Client: The target is a nuclear transport factor 2 family protein from Xanthomonadales.

Target sequence: MRDPRAGRIGRQGDDIAFVPRDERLHGRTLEEVAMDRDQANALWKLEERFWLGSADFYAAHLAEHALMVLPPPAGMLDRQATIESIGAGARWRRVSFEARHAVTGSPTTAVLAYMAHAERDAPGSTYRAQCSSTYVHEQGQWRLLLHQQTPTAQTDADKG

Starting minibinder: VRRRRARRRELVEEFREAVEEFREMLEEMFRRNKRRGTKGFSLDDLELLAQIYQRLQHLARLLDDAGNGDADYFMRLIRRFFRFFFRRRR

The two are predicted to dock like this:
Amino acid sequence: MRDPRAGRIGRQGDDIAFVPRDERLHGRTLEEVAMDRDQANALWKLEERFWLGSADFYAAHLAEHALMVLPPPAGMLDRQATIESIGAGARWRRVSFEARHAVTGSPTTAVLAYMAHAERDAPGSTYRAQCSSTYVHEQGQWRLLLHQQTPTAQTDADKG
Amino acid sequence: VRRRRARRRELVEEFREAVEEFREMLEEMFRRNKRRGTKGFSLDDLELLAQIYQRLQHLARLLDDAGNGDADYFMRLIRRFFRFFFRRRR
């Protein structure tokens, strides 16, 4: 016996608006609440470009007060420090995103959450992390305001 | 007592190996910077370092719980080094 409609937690405020709770929230509450598919696709393309892109891309698409919340030892980098670090070396060769979620709280804010898997060409150079990104829509475009990464505790070190 | 000593020695060995891996990665990054005439750490390098750093933190915590605070002290030195390198105005 299986119940795909487990939206019973959101009953307190939903009765006021007569929101079609089960149909609209079913299967999409965690990923696409109040965001159309074209917007979500555009943000995922931006996210990939941030993982693979140049310092020029960052300078054009980071918000003025952007913050990167990186794992230790780097910690937090502001906009300028981020751009400088991008320019210091090579970027990831490719990246993929799993367990993707995209949500919005307003027409001008969106949050992506996902698992990243990044690779370089060098042997043993893969990286996996749980990530989130907060975008704000300003002056006709989406800009990255906050990005956070937490490396997974699980590694692929058992390749022996 | 002997089993506790053997376990602690195994943890020390694991920590030492992770420190060596961290050091080797840093040295490779510095060599690459010399070849390219660049300074600092690329974001991607910091992400790779973070995976090893996470393991170091875990092992240091286990060693501290076992009564060996030397590993935690070493981790504080690493954090101080990187904070100086990436310092930010408040």

Consultant: All structures and binding effects here are computed, not measured, and may be mistaken.

Client: What do D44Y, E47Y and Q57F do in the binder's second helix?

Consultant: They bring a large predicted loss, with no reliable placement on the target. D44 originally forms a salt bridge with target R91, and both D44 and E47 hydrogen-bond to target W92. Bulky tyrosines may disrupt this network, though Q57, without steady contacts, changes too.

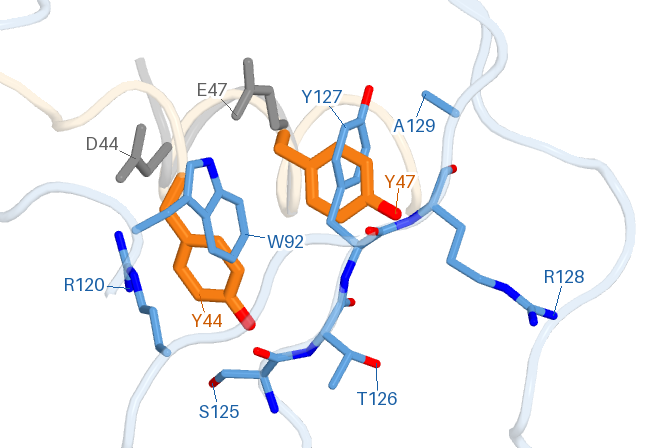
D44Y and E47Y overlaid on the earlier pose near target W92 and Y127, with old side chains gray, new ones orange and target residues blue. The close-ups each come from a single predicted structure, whose polar contacts are dashed; the discussion ignores those that don't recur across predictions.

Client: And L43E with Q51Y, in that same helix?

Consultant: The pair ranks far lower, and its docking is uncertain. L43 lies against target L70 and I86, greasy neighbors that probably suit a charge poorly. Replacing Q51, which hydrogen-bonds to target T126's backbone, could also contribute.

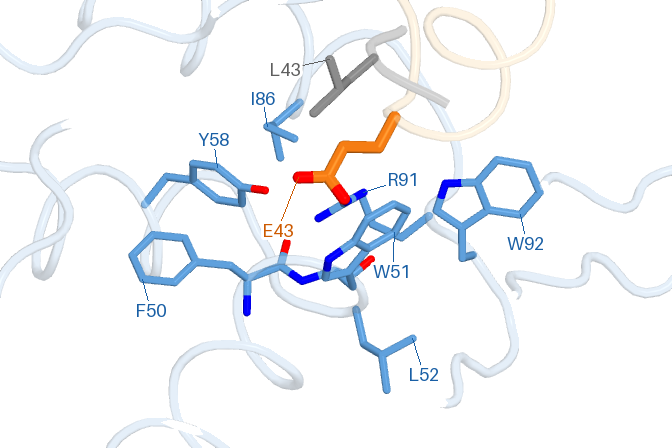
L43E overlaid on the earlier pose near target W51 and I86.

Client: How about S42D and Q54R?

Consultant: They come out far behind in the prediction, without a trustworthy pose. Loop residue S42 rests against target A88 and G89, while Q54, in the second helix, hydrogen-bonds to target P151's backbone. Either spot might resist a larger, charged group.

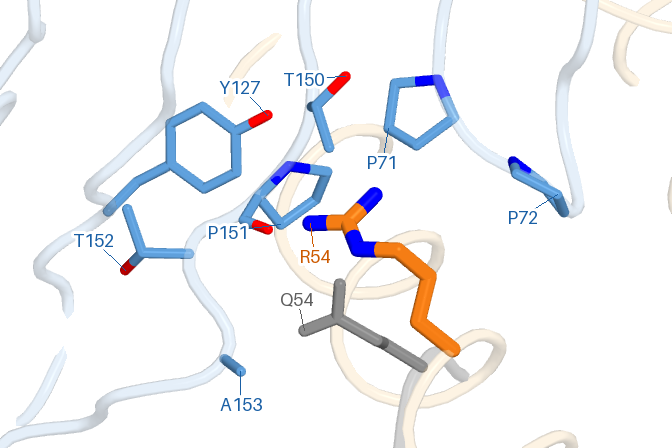
Q54R overlaid on the earlier pose near target P151 and T152.

Client: What about S42A alone?

Consultant: That is a predicted gain and becomes the running best. Alanine keeps the contacts with target A88 and G89, where a methyl may fit better than a hydroxyl. Binder L43 also settles against target S85, and binder D44 switches its salt bridge from target R91 to R120.

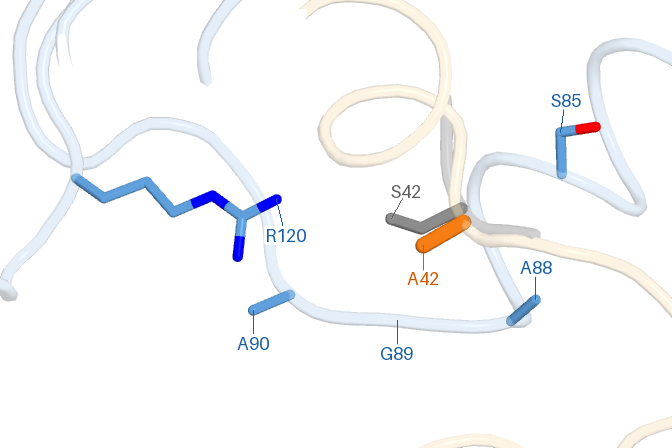
S42A beside target A88 and G89.

Client: Suppose we add D45Y and A50V in the second helix?

Consultant: The design ranks lower. Y45 trades a salt bridge with target R120 for a hydrogen bond and packing. V50 reaches target P151 as well as P71, but binder Q54 loses its hydrogen bond to P151, hinting at crowding.

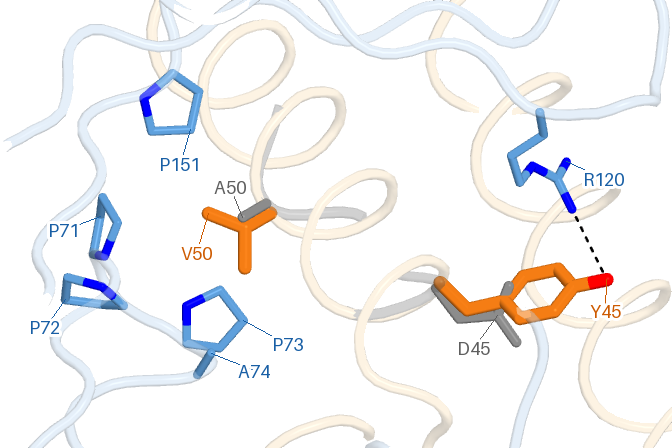
A50V and D45Y with target P71, P151 and R120.

Client: And M25Y, in the first helix, with L43V?

Consultant: The prediction puts them behind. Position 25 only grazes target R120 either way. The shorter V43 keeps target I86 but no longer reaches L70, so it may underfill this hydrophobic site.

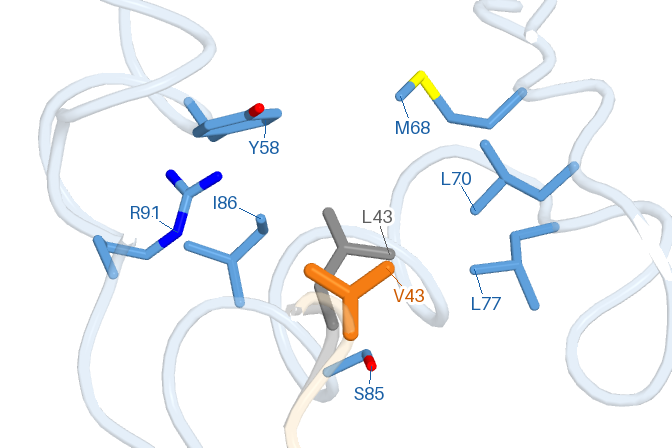
L43V near target L70, S85 and I86.

Client: What happens with F41E and R88A?

Consultant: A large predicted loss follows, with no dependable pose. Loop residue F41 only brushes target S85 and A88, while R88, in the third helix, pairs with target E84. Removing that salt bridge while adding an acid may be unfavorable.

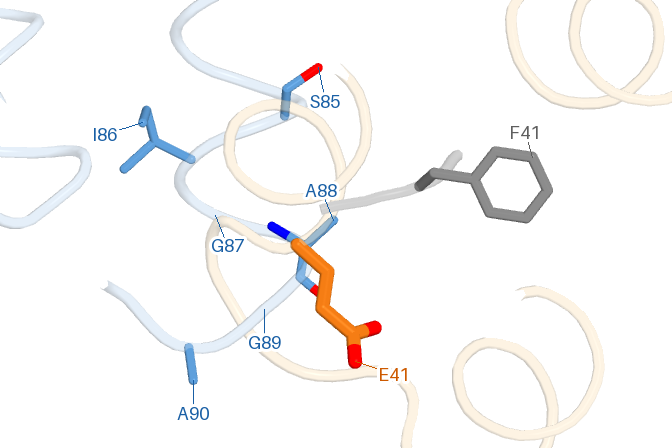
F41E overlaid on the earlier pose near target S85 and A88.

Client: How do L43Y and E47Q fare?

Consultant: They come out ahead in the prediction, and both join the running best. Y43 keeps leucine's contacts, adds target M68 and L77, and hydrogen-bonds to target Q149. Q47 preserves glutamate's hydrogen bonds to target W92 and Q149, and binder D44 returns to target R91. Better filling by the ring is plausible, but neither mutation is tested alone.

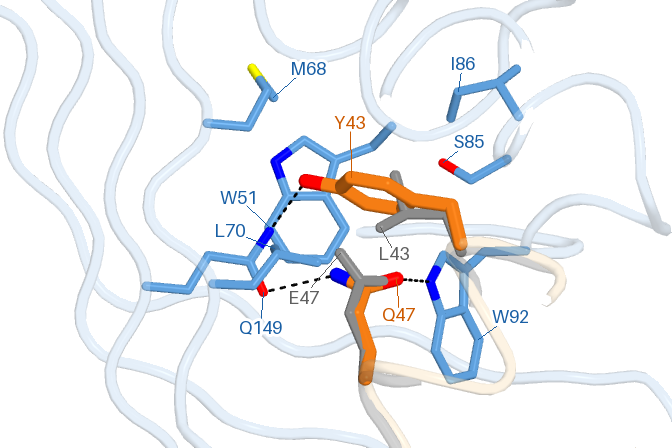
L43Y and E47Q among target M68, L70, W92 and Q149.

Client: What about G40R in the loop and L48E in the second helix?

Consultant: The ranking hardly moves, so the running best stands. R40 gains a salt bridge to target E84, and E48 forms one with target R120 but gives up leucine's contact with target W92. Gains and costs may cancel.

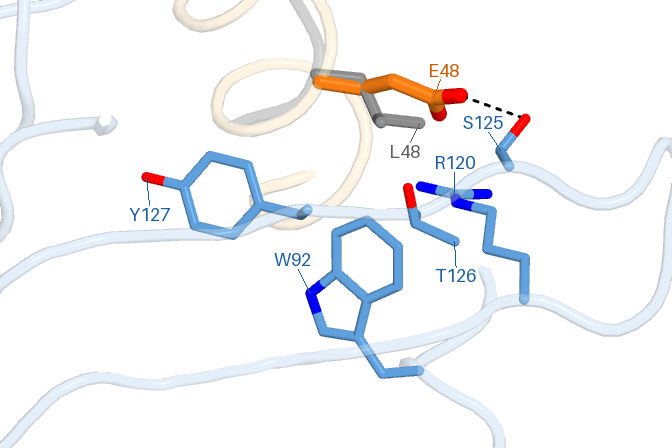
L48E near target W92 and R120.

Client: And D45N, L46R and L49Y, also in the second helix?

Consultant: They rank far lower, leaving the binding arrangement unclear. D45N removes the charge that pairs with target R120, L46R puts a charge where leucine meets target L70 and A74, and L49Y adds bulk beside target P73. Any could be responsible.

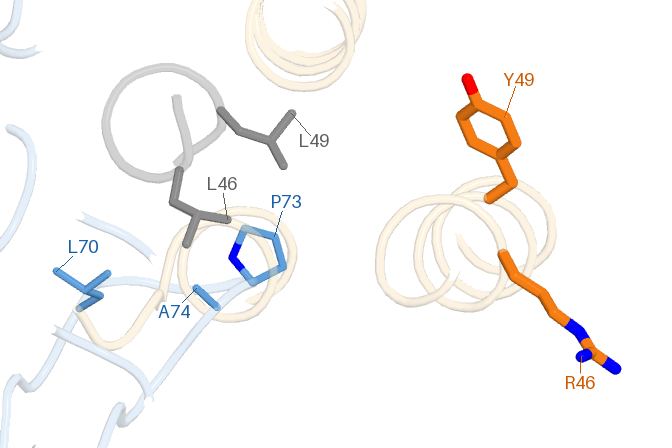
L46R and L49Y overlaid on the earlier pose near target L70, P73 and A74.

Client: What comes of R32K, in the first helix, with A50G?

Consultant: This step yields a predicted gain, and both carry forward. K32 sits near the like-charged target R120, hardly an obvious benefit. G50 only skims the target's prolines, while binder Q51 gains contact with target P151 and binder Y43 with target T82. Dropping the methyl may let the helix seat better, although lysine's share is unknown.

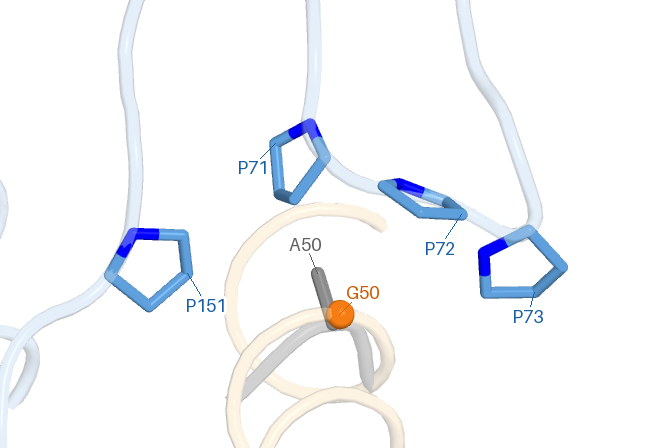
A50G facing target P71, P72, P73 and P151.

Client: How about A18F in the first helix and R55S in the second?

Consultant: The design falls far behind in the prediction, and its pose shifts. Neither position steadily touches the target before or after, so direct contacts don't explain it.

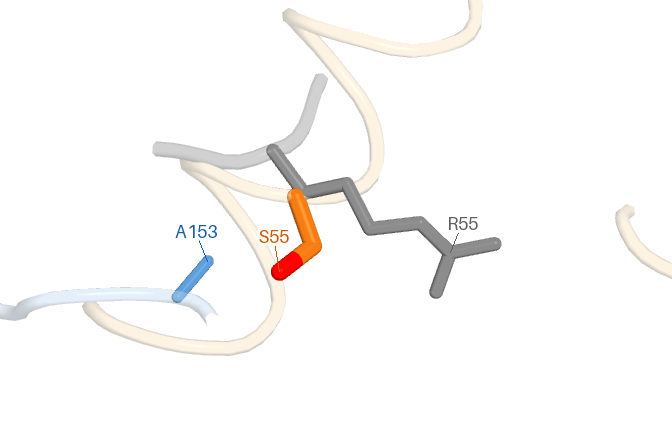
R55S near target A153.

Client: And R55S with G40R?

Consultant: That ranks about level, and neither is kept. Where glycine just grazes target A88, R40 again bridges to target E84 and touches A81 and S85, with no net predicted benefit. S55 stays out of contact.

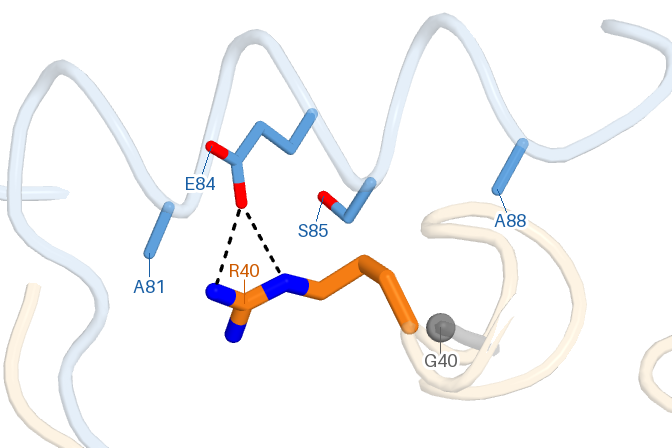
G40R beside target A81, E84 and S85.

Client: What does D44N do alone?

Consultant: The prediction is essentially unchanged, so D44 stays. Asparagine gives up the salt bridge but hydrogen-bonds to target R91, W92 and the A90 backbone. Hydrogen bonding seems to matter more here than charge.

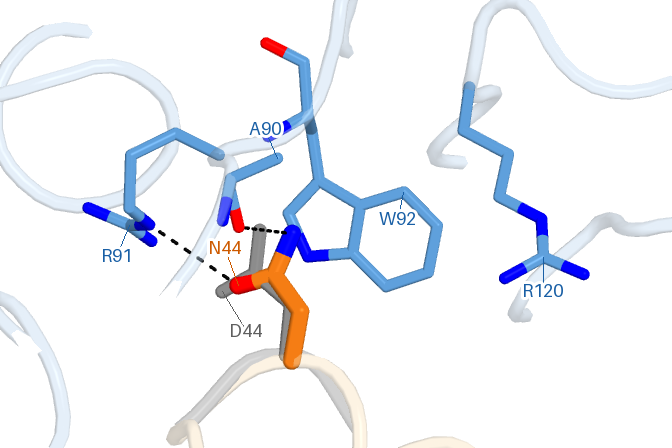
D44N with target A90, R91 and W92.

Client: And R55S with the loop mutation N68D?

Consultant: They produce a large predicted loss. Neither position has a steady target contact, old or new. Binder Y43 loses its hydrogen bond to target Q149, but the contacts offer no clear cause.

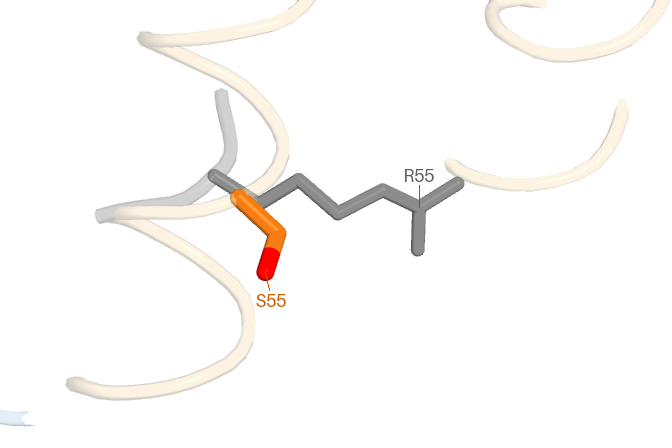
R55S, with no target residue close enough to draw.

Client: What about Y43F, with F86E and R89F in the third helix?

Consultant: The combination ranks higher and becomes the running best. F43 keeps all of tyrosine's packing without the hydrogen bond to target Q149, suggesting the hydroxyl is dispensable. E86 abandons phenylalanine's contacts with target P73 and A74, which binder F22 and F82 respectively pick up. F89 loses arginine's faint contacts. No single mutation can be credited.

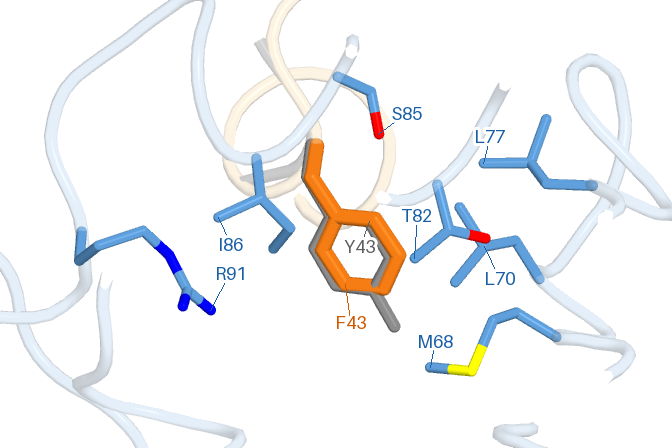
Y43F among target M68, L70, L77 and I86.

Client: Which design is best overall?

Consultant: That one, which ranks far above the start with a confidently predicted interface. It carries R32K, S42A, L43F, E47Q, A50G, F86E and R89F.

Final sequence: VRRRRARRRELVEEFREAVEEFREMLEEMFRKNKRRGTKGFAFDDLQLLGQIYQRLQHLARLLDDAGNGDADYFMRLIRRFFRFFERRFR

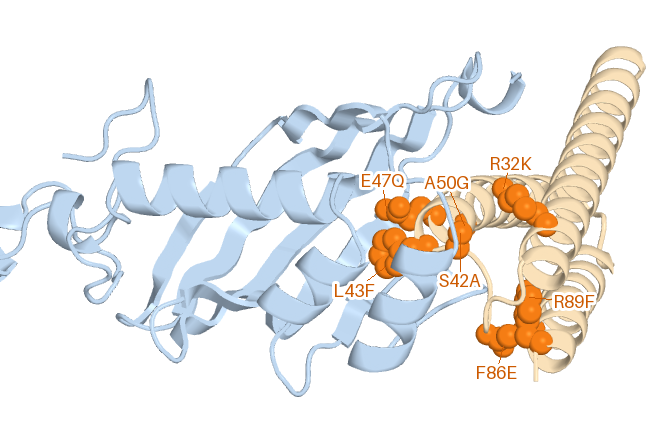
The final complex, with the target pale blue, the binder pale orange and side chains that differ from the start as orange spheres.

Client: So what does this target want from a binder?

Consultant: The predictions favor an interface carried by the binder's second helix. Position 43 suits an aromatic ring against target M68, L70, L77 and I86, with leucine at 46 alongside. Position 44 takes aspartate or asparagine to hydrogen-bond with target R91 and W92, and 47 takes glutamine or glutamate for target W92 and Q149. The best design also keeps binder D45 paired with target R120, binder Q51 and Q54 bonded to the target's backbone, and binder F22, Y53 and F82 against target P73.

Small residues are favored at binder positions 42 and 50. The predictions argue against a short or charged side chain at 43, a charge at 46, and bulky rings at 44, 45, 47 and 51, though each warning comes from combined mutations. An extra salt bridge brings no assured gain, and positions away from the target are not automatically safe to change.